# Side-chain swaps in a nanobody against a nucleotidyltransferase domain protein

The target is a polymerase beta nucleotidyltransferase domain-containing protein from Candidatus Uhrbacteria, and the sequence used may be one domain of it. The binder is a 113-residue nanobody.

Target sequence: MKRDVILDSIRRLIQSELPEAEESYLFGSWAKGSAVPTSDIDIAVAGQCLLDEKKISSLRRLLETIPTLRKIDLIDLGRVDAAFREEILKHAKPL

Starting nanobody: EVQLVESGGGVVQPGGSLRLSCVASRITVSTNHMAWYRQTPGNQRDWLATITGTGLLFYADSVKGRFTVSRDNAKNTVYLQMNSLRPEDTALYYCRDYNTGYWGQGTLVTVSS

Structure prediction before any mutation:
């Protein structure tokens, strides 16, 4: 499955399952342009309010249904320390 | 039921090194975001380092270049290698599983001249 198709599938799942996530980002090697076709995918999300943990867990499971061998990692920026959030966002790109 | 057990703390001279270990049960460190924190008396826990589920490494400015986080998936263990230790690094060090929010019990590091 090609990068653009995988990313589009991720966007659609976030929009349908976690509409409260008003911000979503790609970070890691894919955001920096250093990814190879098999590179893992690092996604961060944030809402105006703290996102529902059950919805996050459900979204993680749904992301596993995307037909790719890459790991897809999902971080809730509302649940990490401000300093860690700043480090994630330094090189992040809007998803 | 999730258990995180830190070890490797002790007394060391300034400039010395220690390696902390965090052995996990009932979670898989290879897929979770695992982090190290430290706490001095009367203060909140300070974030130090994270290794993400995909292996990305993040560090607080205060420890960047001196501390290295890593993991051994076969042992379900996360490590914190601490080099060039300073007296201000004296603290109780905690491992955290960000995905579940669980904390370990802490391991004490004392850097004393």
């Amino acid at each position: 499955m090609k990068r653009d198709v995988i990313l589009d599938s991720i966007r659609r799942l976030i929009q349908s399952e976690l509409p409260e996530a008003e911000e979503s980002y790609l970070f890691g090697s894919w955001a920096k342009g250093s990814a190879v076709p098999t590179s893992d995918i690092d996604i961060a999300v944030a809402g105006q309010c703290l996102l529902d943990e059950k919805k996050i867990s459900s979204l993680r499971r749904l992301l596993e249904t995307i037909p790719t061998l890459r790991k897809i990692d999902l971080i809730d920026l509302g649940r990490v320390d401000a300093a860690f959030r700043e480090e994630i966002l330094k090189h992040a790109k809007p998803l | 039921e999730v258990q995180l057990v830190e070890s490797g703390g002790g007394v060391v001279q300034p400039g010395g090194s220690l390696r902390l270990s965090c052995v996990a049960s009932r979670i898989t460190v290879s897929t979770n975001h695992m982090a190290w924190y430290r706490q001095t008396p009367g203060n909140q826990r300070d974030w130090l380092a994270t290794i993400t589920g995909t292996g990305l490494l993040f560090y607080a400015d205060s420890v960047k270049g001196r501390f290295t986080v890593s993991r051994d998936n076969a042992k379900n263990t996360v490590y914190l290698q601490m080099n060039s230790l300073r007296p201000e690094d004296t603290a109780l060090y905690y491992c955290r599983d960000y995905n579940t929010g669980y904390w370990g019990q802490g391991t004490l590091v004392t850097v004393s001249s």

The target site has an acidic group (Asp40, Asp42, Asp73) and a hydrophobic surface (Phe27, Ile75, Val80, Phe84, Ile88), along with other charged residues such as Arg60, Lys71, Asp81 and Glu87.

Numbering is sequential along each chain and follows no antibody scheme; CDR1, CDR2 and CDR3 are the nanobody's variable loops. None of these nanobodies was made or assayed, so every structure and binding effect is a prediction. All swaps are in the binder, and each mutant is compared with the baseline, the best design so far.

## Leucine 56 to valine, tyrosine 98 to arginine

What comes of shortening a CDR2 side chain and adding charge to CDR3?

Result: The swaps are expected to hurt greatly. In the baseline, Leu56 rests against target Phe27, Gly28 and Asp42, and Tyr98 against target Val80. The mutant cannot be placed reliably, perhaps because hydrophobic packing suffers at both spots.

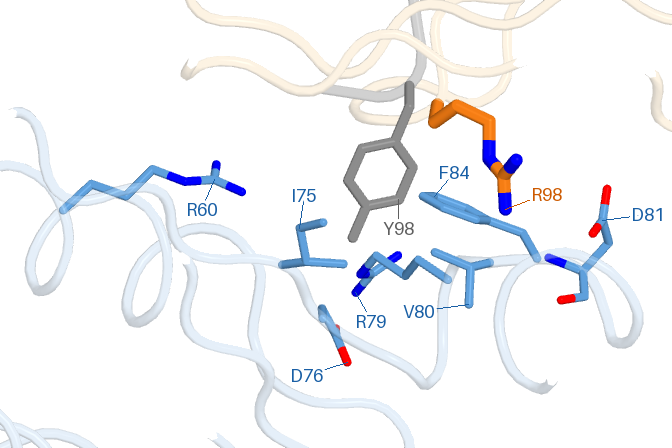
Tyrosine 98 to arginine, with the old side chain gray, the new one orange and target residues, including Arg79, Val80 and Phe84, blue. These views use one predicted model apiece and draw its polar contacts as dashes; the text follows the consensus of the predictions, so the two can differ.

## Histidine 33 to asparagine, threonine 52 to asparagine

How do small amides fare in CDR1 and CDR2?

Result: This mutant comes out far ahead in the prediction and becomes the baseline. Asn33 keeps histidine's hydrogen bond to target Asp73 and its contact with Ile75. Asn52 hydrogen-bonds to target Asp42 and Asp73, which threonine only grazed, and binder Asn99 now meets target Arg60. Amides make good donors for carboxylates, but the comparison cannot credit either swap alone.

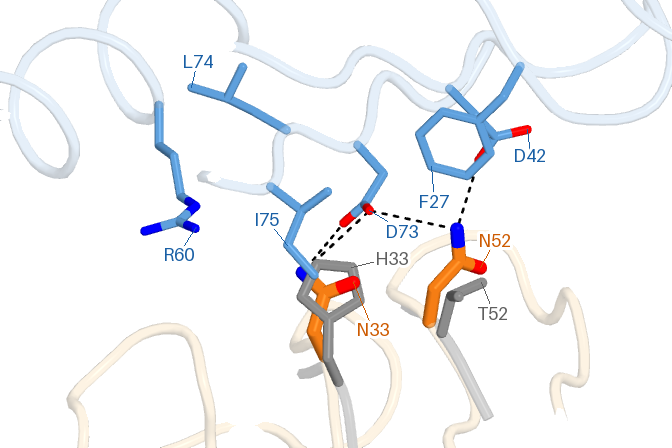
Histidine 33 and threonine 52 to asparagine, with target Asp42, Asp73 and Ile75.

## Asparagine 52 to arginine, asparagine 99 to threonine

What if CDR2 gains a positive charge and CDR3 a branched side chain?

Result: The pair is computed to be strongly unfavorable. Asn52 bonded to target Asp42 and Asp73, and Asn99 touched target Arg60; now no dependable arrangement emerges. Arginine complements the aspartates in charge but may be too long.

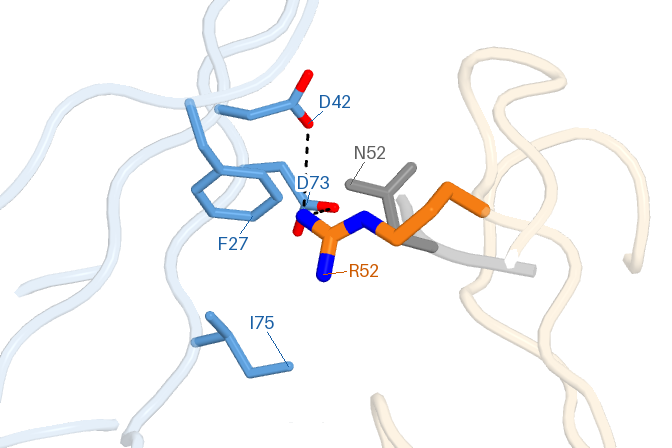
Asparagine 52 to arginine, with target Asp42 and Asp73.

## Leucine 56 to isoleucine, tyrosine 98 to phenylalanine

What follows from moving a branch in CDR2 and removing a hydroxyl in CDR3?

Result: The mutant falls far behind in the prediction. Baseline Leu56 lies against target Phe27 and Asp42, and Tyr98 against target Val80 and Phe84. The new complex is too uncertain for contacts to explain why such similar residues cost so much.

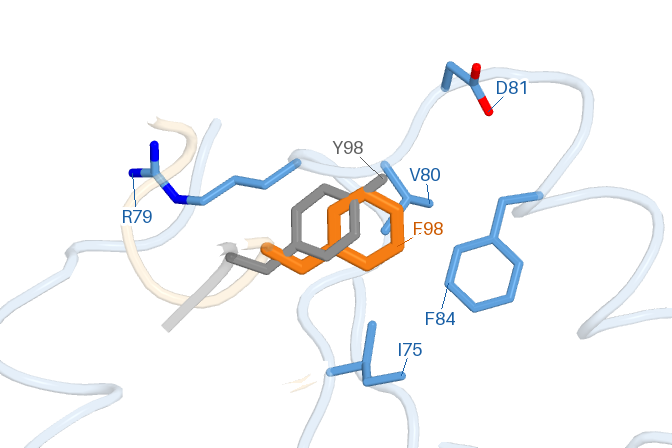
Tyrosine 98 to phenylalanine, with target Val80 and Phe84.

## Threonine 54 to serine, tyrosine 98 to serine

How does serine serve in CDR2 and CDR3?

Result: These swaps are expected to hurt badly. Thr54 sat among target Asp40, Asp42, Lys71 and Asp73, hydrogen-bonding to Asp42, while Tyr98 covered hydrophobic surface. The mutant has no trustworthy placement; serine keeps a hydroxyl at each position but may offer too little bulk.

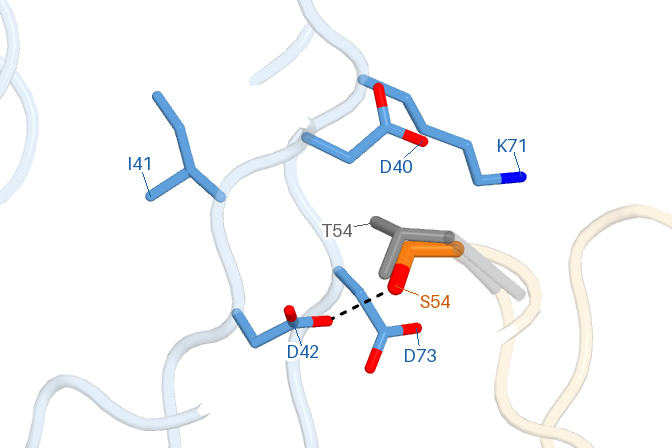
Threonine 54 to serine, with target Asp40, Asp42 and Asp73.

## Phenylalanine 58 to lysine, asparagine 99 to tryptophan

What happens when CDR2 loses an aromatic residue and CDR3 gains one?

Result: The exchange is computed to be highly unfavorable. Phe58 nestled against target Phe27, Phe84, Glu87 and Ile88, and Asn99 against target Arg60. No clear binding mode remains. Lysine could in principle pair with Glu87, but probably suits its hydrophobic neighbors poorly.

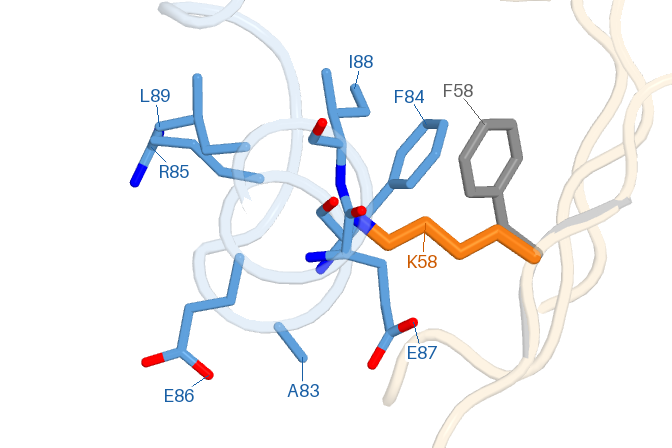
Phenylalanine 58 to lysine, overlaid on the baseline's pose, with target Phe84, Glu87 and Ile88.

## Threonine 31 to tryptophan, glycine 53 to histidine

What do added rings do in CDR1 and CDR2?

Result: The prediction puts this mutant far behind. Thr31 only brushed target Asp73, while Gly53 hydrogen-bonded to it through the backbone. The mutant's position is unresolved, and either ring might crowd that close approach.

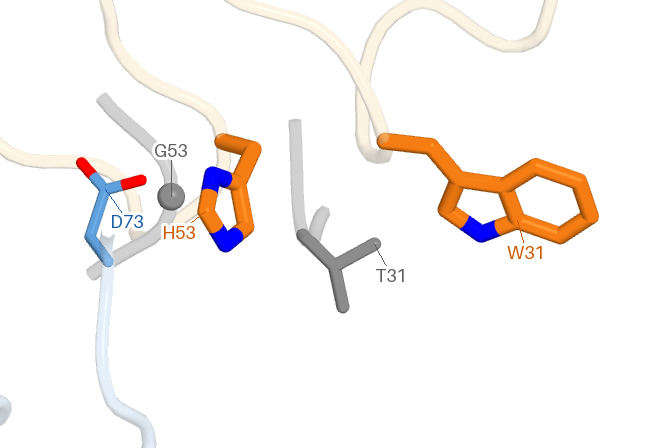
Glycine 53 to histidine and threonine 31 to tryptophan, with target Asp73.

## Threonine 50 to histidine, tyrosine 98 to asparagine

How does a larger CDR2 residue combine with a smaller one in CDR3?

Result: The combination is expected to hurt severely. Thr50 and Tyr98 both leaned on target Phe84, with the tyrosine also reaching Val80. No convincing complex is modelled, possibly because these polar replacements fit that nonpolar surface poorly.

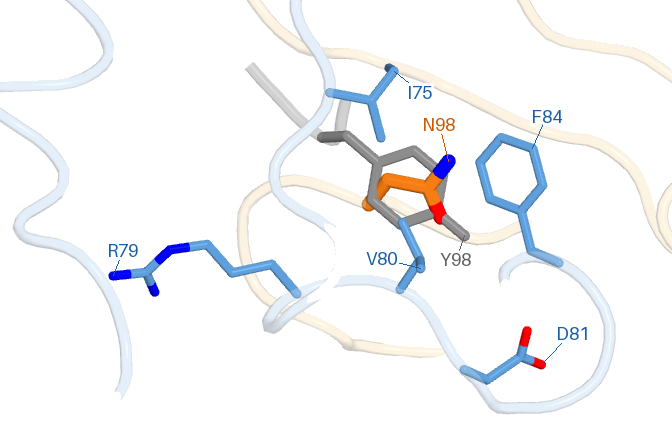
Tyrosine 98 to asparagine, with target Val80 and Phe84.

## Asparagine 33 to phenylalanine, tyrosine 98 to isoleucine

What if CDR1 and CDR3 both become more hydrophobic?

Result: The mutant comes out behind in the prediction. Phe33 touches target Phe27, Asp73, Ile75 and Phe84 but gives up the hydrogen bond to Asp73. Ile98 keeps target Phe84 and loses Val80. Elsewhere, binder Leu56 gains target Gly28, while binder Thr54 and Asn99 part from target Lys71 and Arg60, respectively. Broader packing at position 33 apparently does not offset the losses.

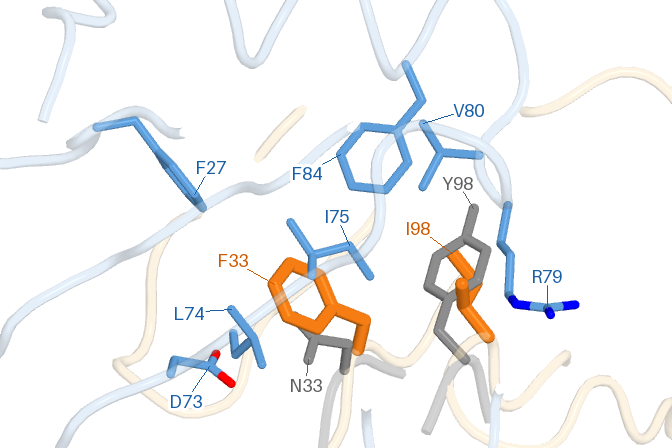
Asparagine 33 to phenylalanine and tyrosine 98 to isoleucine, with target Asp73, Val80 and Phe84.

## Asparagine 33 to glutamate, asparagine 52 to methionine

How do an acid in CDR1 and a nonpolar chain in CDR2 compare with amides?

Result: They are computed to be very unfavorable. Glu33 replaces a hydrogen bond to target Asp73 with a nearby negative charge, a likely source of repulsion. Met52 trades bonds to the aspartates for contact with target Phe27 and Ile75. Binder Ser30 and Gly53 gain backbone hydrogen bonds to target Lys71, while Asn99 loses target Arg60.

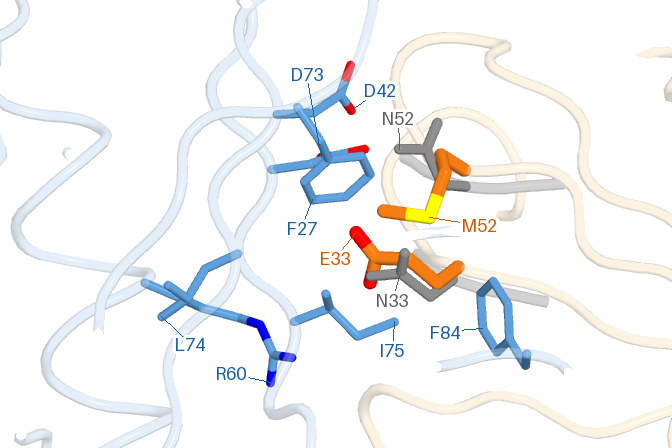
Asparagine 52 to methionine and asparagine 33 to glutamate, with target Phe27, Asp73 and Ile75.

## Phenylalanine 58 to valine, tyrosine 98 to valine

What happens when valine replaces rings in CDR2 and CDR3?

Result: This mutant lands far behind in the prediction. Val58 retains target Phe84, Glu87 and Ile88 but misses Phe27. Val98 loses target Phe84 and only skims Arg79 and Val80. Packing also lapses between binder Trp47 and target Glu87, and between binder Thr54 and Leu56 and target Asp42, though Asn52 settles against target Asp73. Valine seems too short to fill in for the rings.

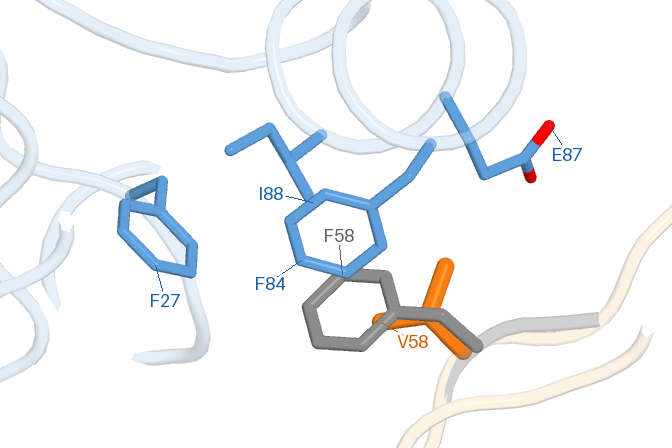
Phenylalanine 58 to valine, with target Phe27, Phe84, Glu87 and Ile88.

## Tyrosine 59 to tryptophan, arginine 96 to serine

What comes of enlarging a CDR2 ring and removing a CDR3 charge?

Result: The swaps are expected to hurt a great deal. Either ring at position 59 scarcely reaches target Glu87, and Ser96 loses arginine's faint contact with target Arg79 and Asp81. Binder Tyr98 gains a hydrogen bond to target Asp81, while framework Lys64 loses its salt bridge to target Glu87. The swapped residues' own contacts explain little, so the effect may be indirect.

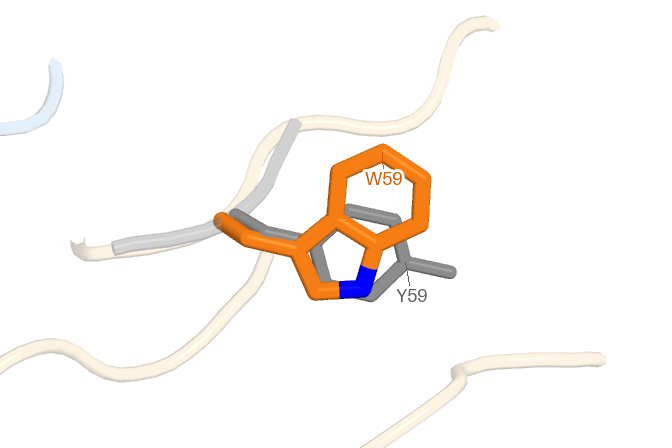
Tyrosine 59 to tryptophan, with no target residue near enough to draw.

## Glycine 53 to phenylalanine, tyrosine 59 to valine

What if CDR2 gains a ring at one position and loses one at another?

Result: The change is computed to be strongly unfavorable. Gly53 had a backbone hydrogen bond to target Asp73, and Tyr59 hardly met target Glu87. As with histidine at 53, the complex is poorly defined, suggesting little room there, although neither mutant isolates that position.

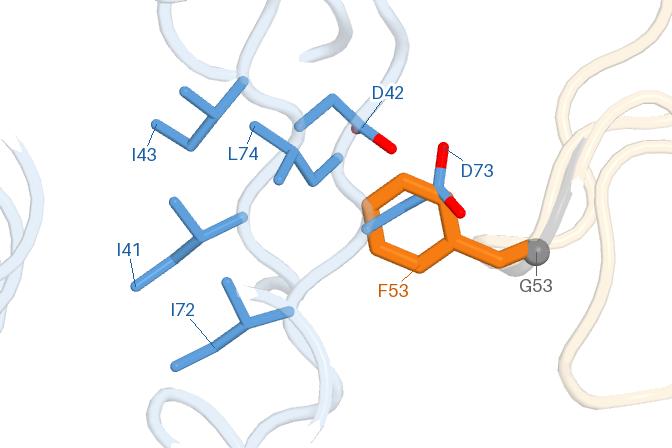
Glycine 53 to phenylalanine, overlaid on the baseline's pose, with target Asp42 and Asp73.

## Asparagine 52 to threonine, leucine 56 to proline

How does CDR2 fare with its original threonine and a new proline?

Result: It comes out behind in the prediction. Thr52 loses the hydrogen bonds to target Asp42 and Asp73. Pro56 gives up leucine's contact with target Phe27 and only grazes Asp42. Proline's short reach and constrained backbone could both contribute.

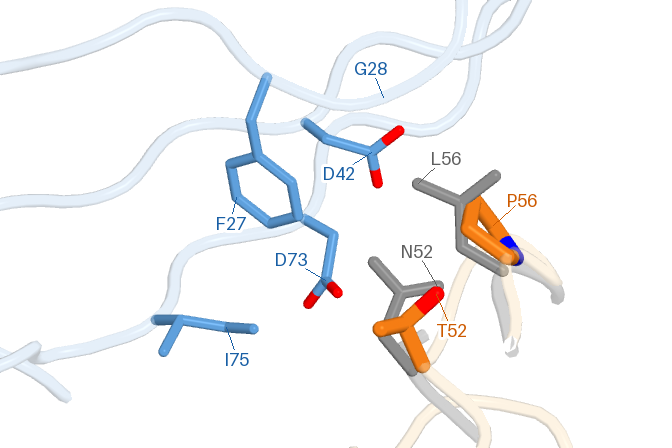
Asparagine 52 to threonine and leucine 56 to proline, with target Phe27, Asp42 and Asp73.

## Phenylalanine 58 to methionine, asparagine 99 to tyrosine

What do a flexible nonpolar chain in CDR2 and another ring in CDR3 bring?

Result: Together they are expected to hurt greatly. Phe58 lay on the hydrophobic surface around target Phe84, and Asn99 beside target Arg60; their replacements cannot be located with confidence. Hydrophobicity without a flat ring may be insufficient at 58, or position 99 may tolerate change poorly.

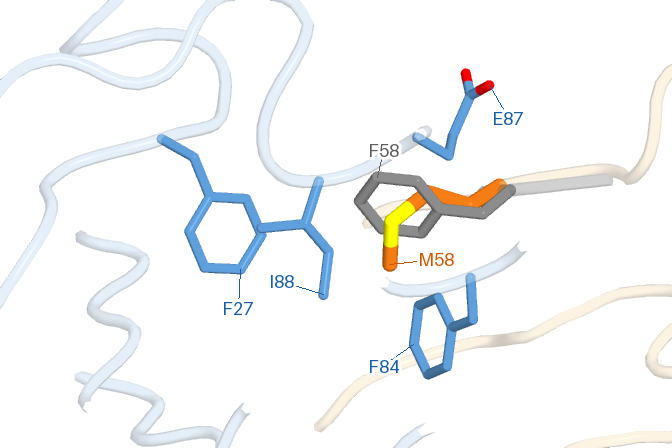
Phenylalanine 58 to methionine, with target Phe27, Phe84 and Ile88.

## Asparagine 33 to lysine, tyrosine 98 to arginine

What is the effect of positive charges in CDR1 and CDR3?

Result: They are computed to be highly unfavorable. Asn33 bonded to target Asp73, and Tyr98 covered target Val80 and Phe84. The mutant finds no reliable fit despite the site's acids, hinting that shape matters more here than overall charge.

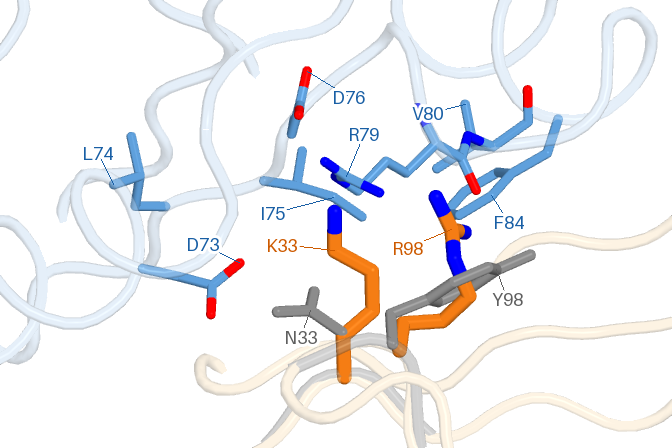
Tyrosine 98 to arginine and asparagine 33 to lysine, overlaid on the baseline's pose, with target Asp73, Val80 and Phe84.

## Threonine 28 to aspartate, asparagine 52 to threonine

How does an acid in CDR1 combine with the original threonine in CDR2?

Result: The pair is expected to help, and this mutant becomes the baseline. Position 28 has no lasting target contact before or after. Thr52 exchanges hydrogen bonds for glancing contact with target Asp42, Asp73 and Ile75, and binder Thr54 stops packing against target Lys71 and Asp73. The contacts do not explain the gain. Asn52's bonds appear dispensable, which points toward proline as the earlier problem when it accompanied Thr52.

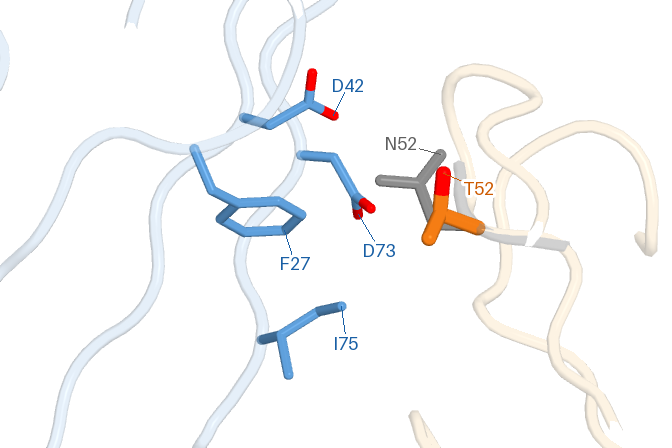
Asparagine 52 to threonine, with target Asp42, Asp73 and Ile75.

## Threonine 54 to aspartate, tyrosine 98 to alanine

What if CDR2 gains an acid while a CDR3 side chain shrinks to a methyl?

Result: The mutant ends up far behind in the prediction. Thr54 touched target Asp40 and hydrogen-bonded to Asp42, while Tyr98 met target Val80 and Phe84. No credible placement emerges; repulsion between aspartates and the missing ring are both plausible causes.

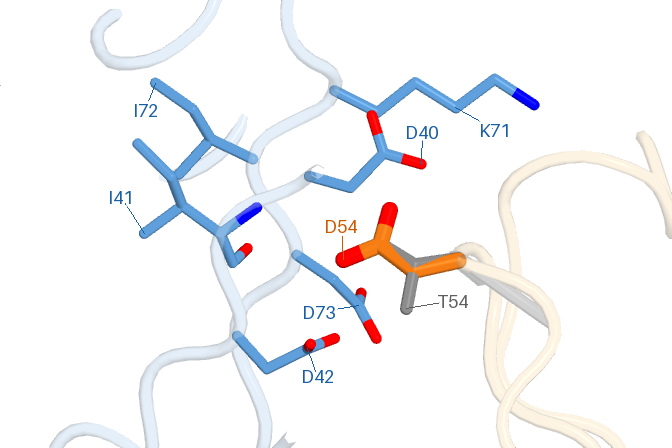
Threonine 54 to aspartate, overlaid on the baseline's pose, with target Asp40 and Asp42.

## Leucine 56 to methionine, tyrosine 98 to phenylalanine

How does an unbranched CDR2 side chain pair with a CDR3 ring lacking its hydroxyl?

Result: The pairing is computed to be very unfavorable. Met56 keeps target Phe27 but exchanges Asp42 for Gly28. Phe98 retains target Val80 and Phe84, and binder Ser30 gains a backbone hydrogen bond to target Lys71. These modest shifts leave the large penalty unexplained, though leucine's shape or tyrosine's hydroxyl may matter.

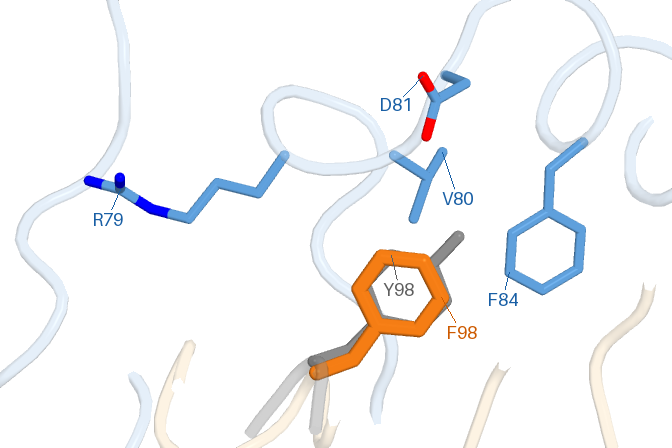
Tyrosine 98 to phenylalanine, with target Val80, Asp81 and Phe84.

## The resulting design and what the target favors

The best design overall carries histidine 33 to asparagine and threonine 28 to aspartate, with position 52 back at threonine. It comes out far ahead of the start in the prediction, and its interface is modelled with confidence.

Final nanobody: EVQLVESGGGVVQPGGSLRLSCVASRIDVSTNNMAWYRQTPGNQRDWLATITGTGLLFYADSVKGRFTVSRDNAKNTVYLQMNSLRPEDTALYYCRDYNTGYWGQGTLVTVSS

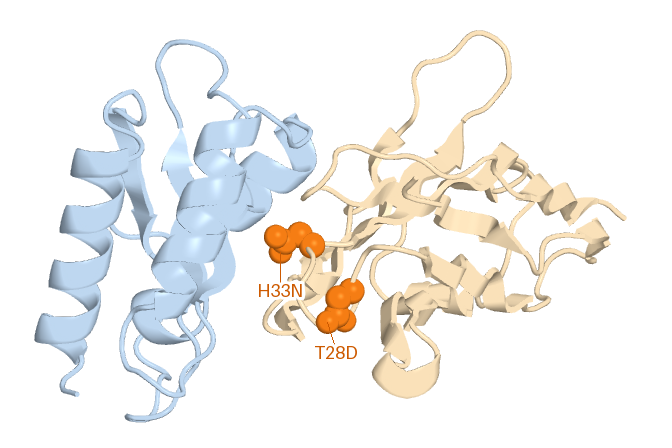
The whole final complex, with the target pale blue, the binder pale orange and side chains that differ from the start as orange spheres.

Facing the target's aspartates, the predictions favor compact, neutral hydrogen-bond donors: binder Asn33 and the Gly53 backbone for target Asp73, and binder Thr54 for target Asp42. Position 52 accepts threonine or asparagine.

On the hydrophobic surface, they favor binder Leu56 against target Phe27, the Phe58 ring among target Phe27, Phe84 and Ile88, and Tyr98 over target Val80 and Phe84. Binder Thr50 and framework Trp47 add packing on target Phe84. Binder Tyr37, Lys64 and Asn99 engage target Asp81, Glu87 and Arg60, respectively.

The predictions argue against acids at binder positions 33 and 54, long or bulky side chains at 33, 52 and 53, and even conservative replacements of Leu56, Phe58 or Tyr98. Because the swaps come in pairs, each of these preferences is an inference.